The starting design is a 92-residue minibinder that lays one strand and one helix against its target, an oxidoreductase C-terminal domain-containing protein from Actinomycetes. Every structure and outcome described here comes from computation, and none from experiment.

Target sequence: MPWFWSDQFDLKLQIAGLWTGHDYYVVRGVPERESFSVLYYRDDDLMAVASVNAPSDYMVVRKALTQESTIRAEDARDVSVSLRELIRPLPGNVRRRRRRP

Starting design: HLRLLFRYRARKSKKGKGGVVKTADVIIEINEDENGNLIIHITLSIYEKNAKGEEKKRTYSLPIPFSNKKKMKRLIKLVQSFAKDLALEALQ

The predicted pose of the binder on its target:
């Protein structure tokens, strides 16, 4: 049973995705307040999420990973926008040209 | 540099497969970066050994930055509980 005390709360950690080989990660939210998500990327491909007390973020990313969708790293930092609104389909037949500007 | 906080290992042998052994090993470590931020590292290793003695290893690792030192003990307990659940799920 979860406990709800005025000065305490239980932290909930939820992790989804592939954990190997990330290049960088993006923190969405404020780790000091224990409500945040870490989104992990490899070559700008979203690989995984670890959410602390952020079940909405976790569920959105888990769904995006299972549905061949992604969230752009530069968009994920902005907590004023719901991650659900940031989901983009993976380019199925479109080549990625990310090596050069 | 990395400080071991917790290790959980679980094993499951053969379920109708005659000697197949699967081991899930979860390690929780912590370090502090150059700016004083705390980072918790969760590493899952899965070992599979078949009846022929052939062994495969897969390793997964995730760093989690965490800056609230006042609640570090609570986070460690949460990660320890998660490690147990993670290992048991990996054995299915």
């Amino acid at each position: 049973m979860p406990w709800f005390w005025s000065d305490q709360f239980d932290l909930k950690l939820q992790i989804a995705g592939l954990w190997t080989g990330h290049d960088y990660y993006v923190v969405r939210g404020v780790p000091e307040r224990e409500s945040f998500s870490v989104l992990y990327y490899r070559d700008d491909d979203l690989m995984a999420v670890a959410s602390v007390n952020a079940p909405s973020d976790y569920m959105v990313v888990r769904k995006a990973l299972t549905q061949e969708s992604t969230i752009r790293a530069e968009d994920a930092r902005d907590v004023s926008v719901s991650l659900r609104e940031l989901i983009r389909p993976l380019p199925g037949n479109v080549r990625r040209r990310r090596r050069r500007p | 540099h990395l400080r071991l906080l917790f290790r959980y290992r679980a094993r499951k042998s053969k379920k109708g497969k005659g000697g197949v052994v699967k081991t899930a090993d979860v390690i929780i470590e912590i370090n502090e970066d150059e700016n004083g931020n705390l980072i918790i590292h969760i590493t899952l290793s899965i070992y599979e050994k078949n009846a022929k003695g052939e062994e495969k290893k897969r390793t997964y690792s995730l760093p989690i930055p965490f800056s609230n030192k006042k609640k570090m003990k609570r986070l460690i307990k949460l990660v320890q509980s998660f490690a147990k659940d993670l290992a048991l799920e990996a054995l299915q």

The binder's fourth strand runs across a largely hydrophobic face. Its Leu62 rests against the target's Ile15, Trp19 and Tyr40, and its Ile64 against Leu13, Phe36 and Ala50. From the binder's helix, Leu78 and Phe82 also reach the target's Leu13. At the rim, the binder's Lys71 and Arg74 form salt bridges with the target's Glu34 and Asp10, respectively. Each variant is built on the incumbent, the best design so far, and compared with it. Mutations always refer to the binder.

Applied to the starting design, Ser61Arg is predicted to be detrimental to binding. Ser61, in the fourth strand, only grazes the target's His22. The variant cannot be placed reliably on the target, and so slight an original contact does not explain the loss. The mutation is dropped.

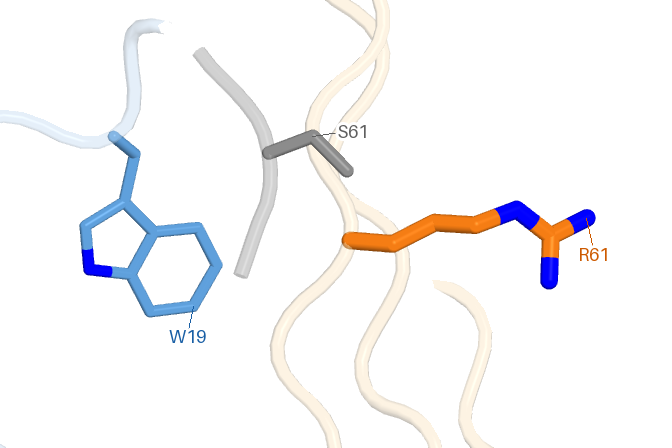
Ser61Arg near the target's Trp19, with the old side chain in gray, the new one in orange and target residues in blue. Here and below, any dashes link polar atoms that lie close in one sampled model; some don't hold up in repeat predictions, and the text doesn't count them.

The next variant combines Arg74Leu, Leu78Phe and Val79Leu in the helix, and the computed verdict is an impaired binder. In the incumbent, Arg74 pairs with the target's Asp10 and hydrogen-bonds to the Phe9 backbone, Leu78 lies against Leu11, Lys12 and Leu13, and Val79 brushes Leu13. Leucine cannot supply arginine's polar bonds, and the larger neighbors may crowd the surface, but the variant's placement is too uncertain to tell.

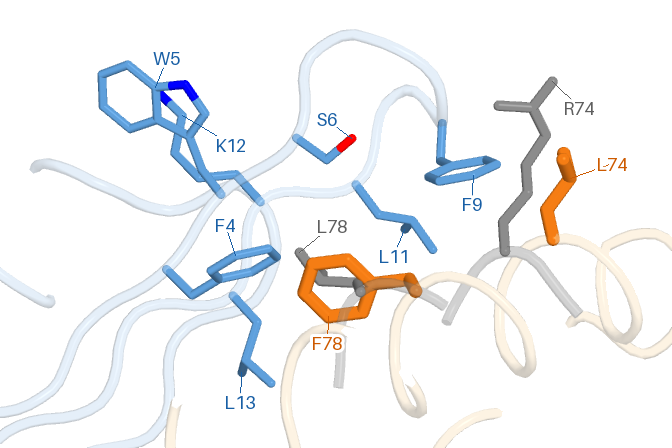
Leu78Phe and Arg74Leu, with the target's Phe9, Leu11, Lys12 and Leu13.

Ile39Pro with Pro65His and Arg74Gln is classed as strongly affinity-reducing in the prediction, and no dependable binding mode emerges. Ile39 has no lasting target contact, but proline could disturb the binder's third strand. Histidine puts a polar ring where Pro65 meets the target's Tyr25 and Val38, while glutamine lacks the charge to pair with Asp10. Any of these could contribute.

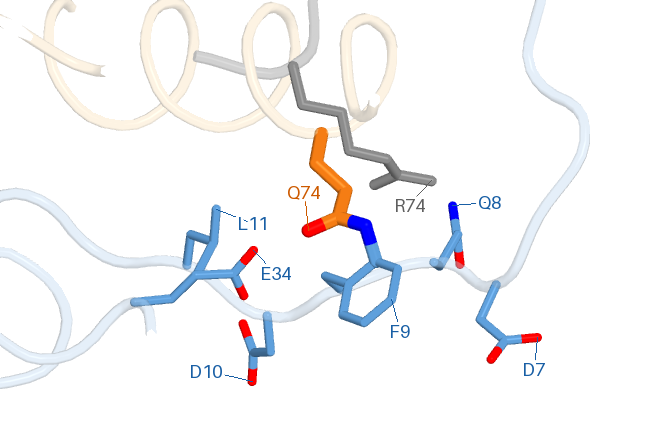
Arg74Gln, with the target's Phe9, Asp10 and Glu34.

On its own, Leu62Met is predicted to be neutral for binding. Methionine touches the same target residues as leucine: Ile15, Trp19 and Tyr40. This strand position evidently tolerates another nonpolar side chain of similar size. With nothing gained, the incumbent stays.

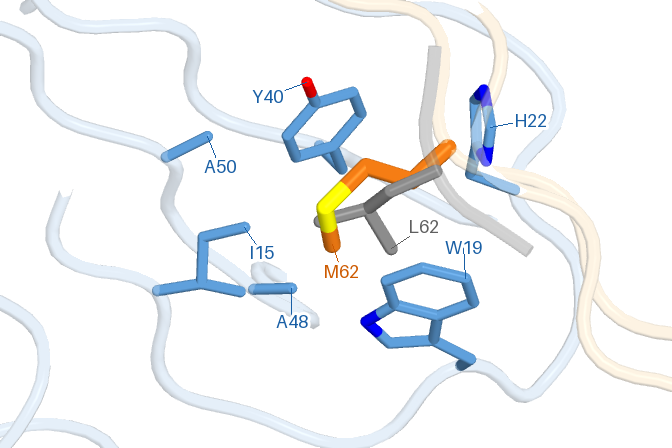
Leu62Met among the target's Ile15, Trp19 and Tyr40.

For Leu62Gln with Phe66Asp, the modelled verdict is a severely impaired binder, whose position on the target is unresolved. Glutamine brings an amide to the hydrophobic patch that accepted methionine. Aspartate replaces a ring lying against the target's Phe36 and Glu34, and could repel the latter. Both changes plausibly cost nonpolar contact, though their effects cannot be separated.

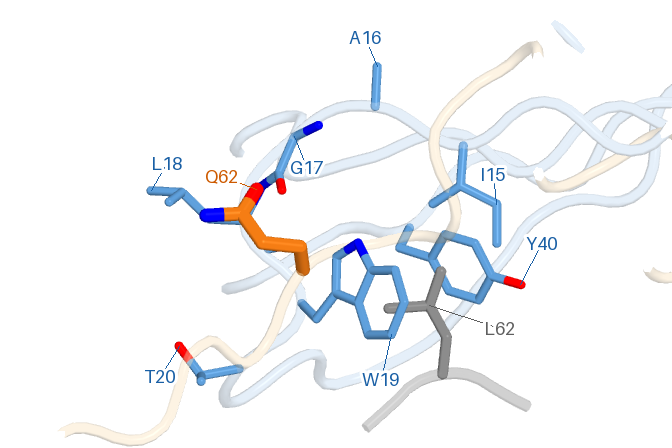
Leu62Gln laid onto the earlier design's pose, with the target's Ile15, Trp19 and Tyr40.

The pair Pro65Phe and Lys71Phe is computed to reduce affinity sharply. Compact Pro65 sits against the target's Tyr25 and Val38, where a phenyl ring may not fit. Replacing Lys71, in the loop before the helix, removes the charge that pairs with the target's Glu34. These remain inferences, since the variant yields no trustworthy complex.

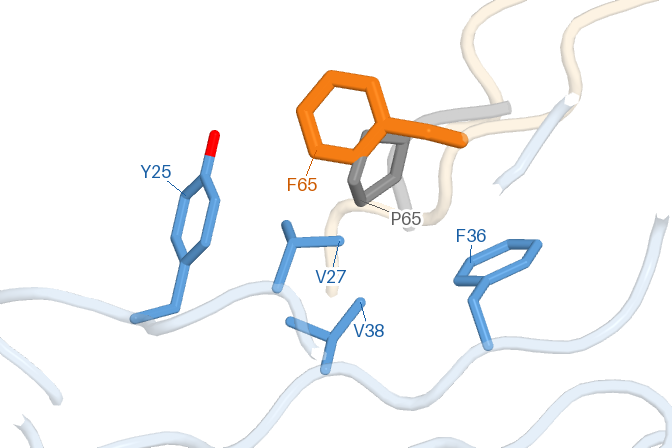
Pro65Phe beside the target's Tyr25, Val27, Phe36 and Val38.

Together, Ile64Tyr, Ser67Asp and Phe82Met are predicted to be highly detrimental, and the binding mode is again uncertain. Tyrosine may be too large for Ile64's place among the target's Leu13, Phe36 and Ala50. Aspartate adds negative charge where Ser67 skims the target's Pro31 and Glu32. Methionine gives up the ring with which Phe82 covers Leu13, Ile15 and Trp19. The starting design remains the incumbent.

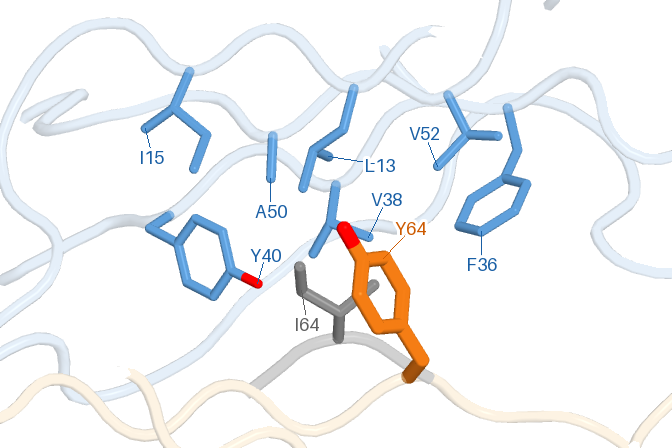
Ile64Tyr, with the target's Leu13, Phe36, Val38 and Ala50.

The variant carrying Ile39Val, Ser61Gln and Arg74Leu is judged a much poorer binder by computation, with no settled placement. Ile39 and Ser61 contribute little direct contact, so the loss of Arg74's bonds to the target's Phe9 and Asp10 is the natural suspect. Every variant lacking this arginine has fared badly, but each carries other mutations, and position 61 has already proved sensitive.

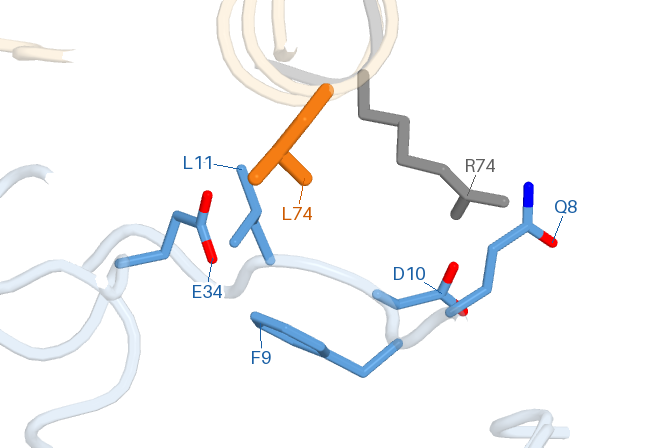
Arg74Leu laid onto the earlier design's pose, with the target's Phe9, Asp10 and Glu34.

Leu62Tyr with Ser81Ala is classed as strongly affinity-enhancing in the model. Tyr62 keeps leucine's contacts with the target's Ile15 and Tyr40, gives up Trp19, and hydrogen-bonds to the backbone of Gly17. Tyrosine seems suited to this site because its ring covers nonpolar surface while its hydroxyl can reach a polar partner. Neither serine nor alanine at helix position 81 makes steady contact, although alanine generally favors a helix.

The binder also shifts. Its Ser61 forms a backbone-to-backbone hydrogen bond with the target's Trp19, its Pro63 meets that same tryptophan, and its Tyr60 reaches Leu18. In exchange, Pro65 leaves the target's Val38, Leu86 leaves Trp19, and Asn68 loses its bond to the Glu32 backbone. The contacts point toward Tyr62 without isolating it, and both mutations pass into the new incumbent.

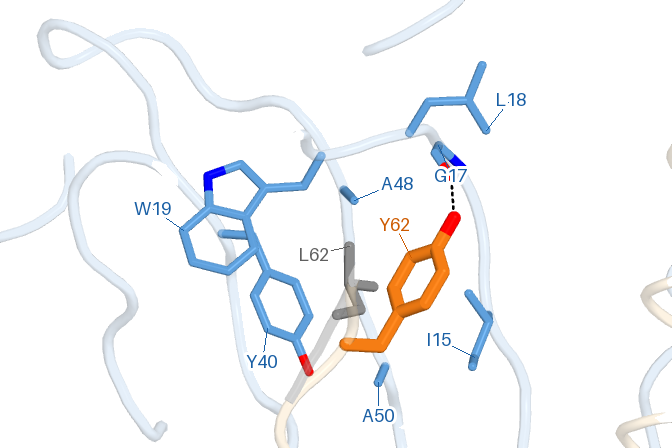
Leu62Tyr, with the target's Ile15, Gly17, Trp19 and Tyr40.

Added to this incumbent, Arg58Glu is predicted to be beneficial for binding. Neither residue at this fourth-strand position holds a steady contact with the target, so the contacts do not explain the gain. Reversing a charge on the lysine- and arginine-rich binder might act indirectly. The mutation is carried forward.

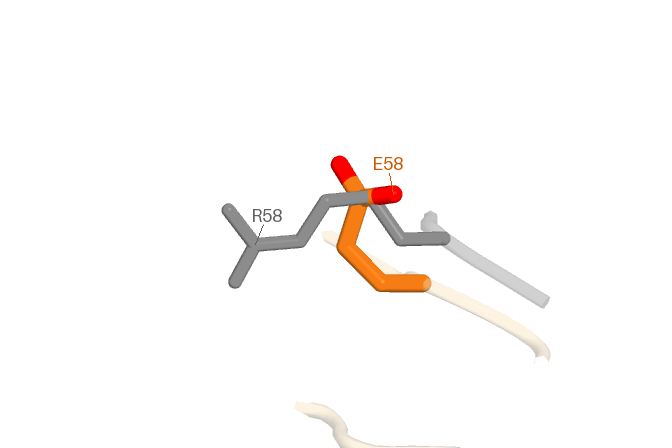
Arg58Glu, with no target residue close enough to be drawn.

For Glu89Gln, the computed verdict is an impaired binder. The position lies near the end of the helix, and neither the acid nor the amide engages the target persistently. The interface offers no explanation, and the incumbent keeps Glu89.

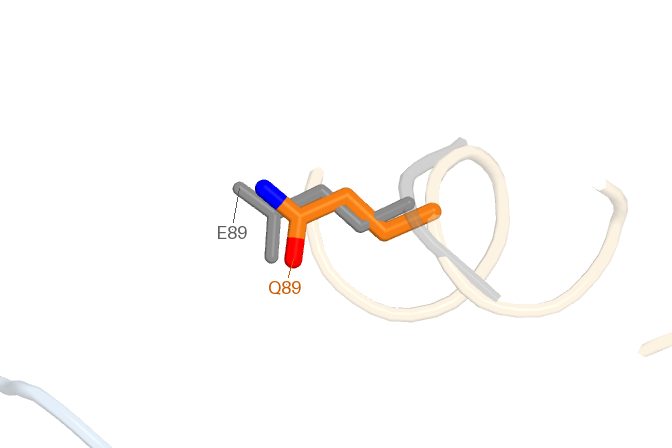
Glu89Gln, with no target residue near enough to show.

Thr59Val with Pro63His is predicted to be affinity-reducing. Valine, like threonine, only brushes the target's Thr20. His63 preserves the backbone hydrogen bond to the target's Tyr40 but loses proline's snug contact with Trp19, Tyr25 and Tyr40, and the binder's Pro65 also parts from Tyr25. Proline rings often nestle well against aromatic side chains, which makes position 63 the likelier cause. Neither mutation is kept.

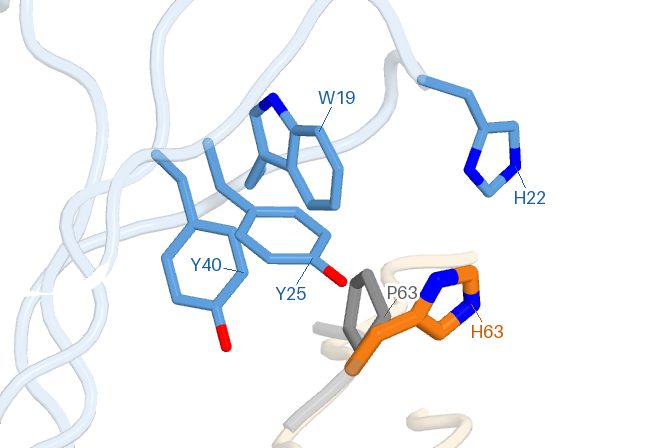
Pro63His, with the target's Trp19, His22, Tyr25 and Tyr40.

Applied together, Tyr62Leu, Ser67Pro and Asn68Ala are expected to be very harmful to binding. Leucine still touches the target's Ile15 and Tyr40 but cannot make the bond to Gly17. In the binder's loop, Pro67 adds the target's Pro31 to serine's contact with Glu32, while Ala68 loses asparagine's faint touch on Glu34. The binder's Ser61 and Pro63 both let go of Trp19, and new contacts from Pro63 to His22 and Pro65 to Val38 do not compensate. This partial return to the starting arrangement supports a role for Tyr62, though the loop mutations may share the blame.

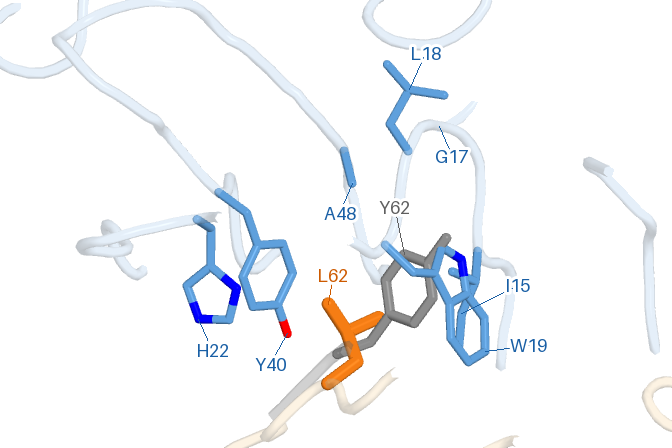
Tyr62Leu, with the target's Ile15, Gly17, Trp19 and Tyr40.

The Tyr62His and Leu75Ala variant is modelled as a badly impaired binder that cannot be positioned with confidence. Histidine is shorter and more polar than tyrosine, and may be unable to cover the target's Ile15 and Tyr40 while reaching Gly17. Leu75 makes only glancing contact with the target's Leu11, but trimming it could loosen the helix within the binder. The incumbent stands.

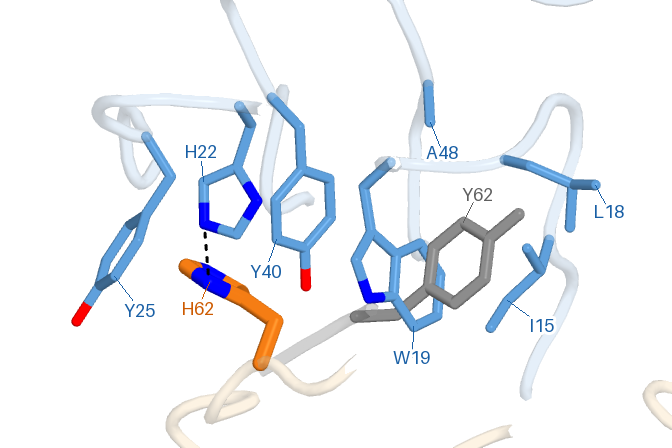
Tyr62His, with the target's Ile15, Trp19 and Tyr40.

Thr59Val with Phe66Ile is classed as affinity-neutral in the prediction. Val59 lightly touches the target's Trp19 as well as Thr20. Ile66 keeps phenylalanine's contact with the target's Phe36 and loses Leu11, suggesting that a smaller hydrophobic residue can serve here. The apparent tolerance of Val59 also adds to the suspicion on Pro63His. The variant is not adopted.

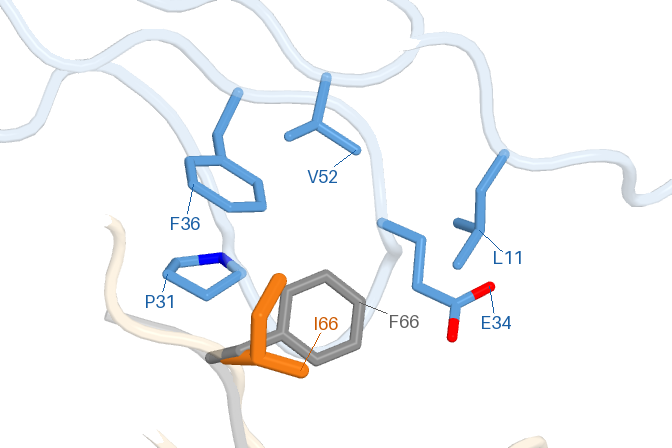
Phe66Ile, with the target's Leu11, Glu34 and Phe36.

In combination, Ile64Val, Lys71Tyr and Phe82Val are predicted to leave binding about unchanged. Val64 retains the target's Phe36 but not Leu13 or Ala50, and Val82 retains Leu13 but not Ile15. Tyr71 stays against the target's Glu34, replacing the salt bridge with a hydrogen bond. Either the smaller side chains cost little or the tyrosine offsets them. The incumbent is retained.

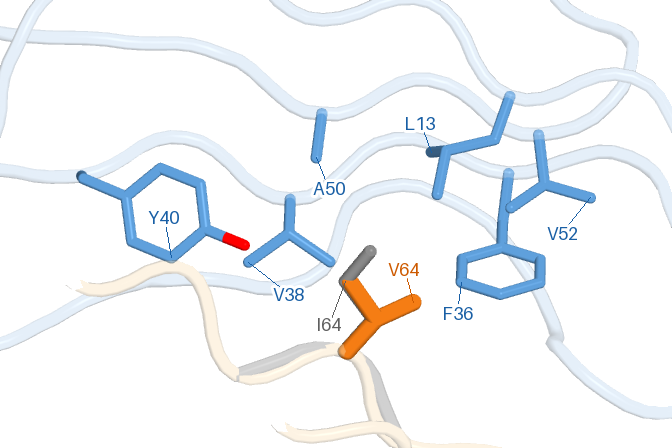
Ile64Val, with the target's Leu13, Phe36 and Ala50.

For Lys77Arg, Leu86Met and Glu89Gln, all in the helix, the computed verdict is an improved binder. None of the old side chains has steady target contact. Now Arg77 lies against the target's Phe9, Met86 and Gln89 both meet Phe4, and Gln89 hydrogen-bonds to the Trp5 backbone. Elsewhere, the binder's Leu44 gains Phe4 and its Phe66 gains Glu34 and Val52, while Ile64 leaves Leu13 and Lys71 no longer rests against Glu34.

Long, flexible side chains appear well suited to these aromatic residues near the target's amino terminus. Glu89Gln was unfavorable alone, so its new contacts seem to depend on its companions. All three mutations are kept.

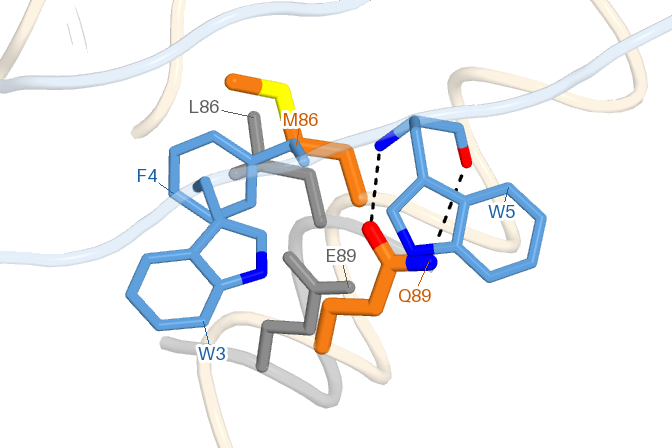
Glu89Gln and Leu86Met, with the target's Trp3, Phe4 and Trp5.

This variant is the best design overall, with a confidently modelled interface and far better predicted binding than the start. It carries Arg58Glu, Leu62Tyr, Lys77Arg, Ser81Ala, Leu86Met and Glu89Gln.

Final design: HLRLLFRYRARKSKKGKGGVVKTADVIIEINEDENGNLIIHITLSIYEKNAKGEEKKETYSYPIPFSNKKKMKRLIRLVQAFAKDMALQALQ

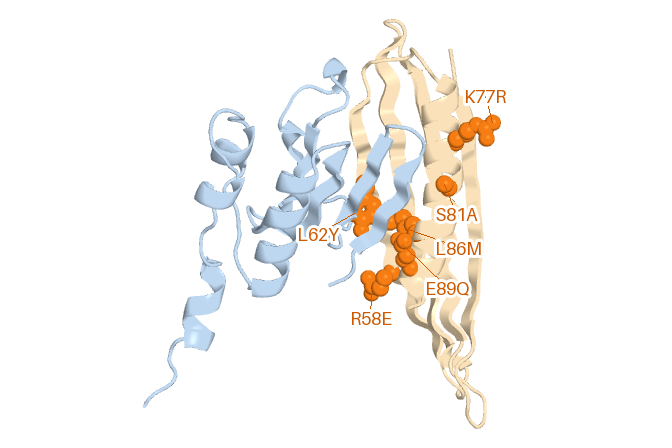
The whole final complex, with the target in pale blue, the binder in pale orange and side chains that differ from the start as orange spheres.

Against this target, the predictions favor a strand anchored by Tyr62, which lies on the target's Ile15 and Tyr40 and bonds to the Gly17 backbone. Beside it, they favor Ser61, whose backbone pairs with the target's Trp19, and prolines at 63 and 65 against the aromatic surface around Tyr25. Positions 64 and 66 suit hydrophobic side chains facing the target's Phe36, with some room for smaller ones.

Along the helix, the favored pattern is Arg74 pairing with the target's Asp10 and Glu34, and nonpolar residues at 78 and 82 covering Leu13. Arg77, Met86 and Gln89, as a set, extend the interface to the target's Phe9, Phe4 and Trp5, and the binder's Asp85 bonds to Ser6. Glu58 is also preferred, for reasons the contacts do not reveal.

The predictions disfavor arginine at 61 and Gln89 without its companions. With less certainty, because these mutations were tried only in groups, they also argue against removing Arg74, placing glutamine or histidine at 62, replacing either proline, putting a large ring at 64, or introducing acids at 66 and 67 near the target's Glu32 and Glu34.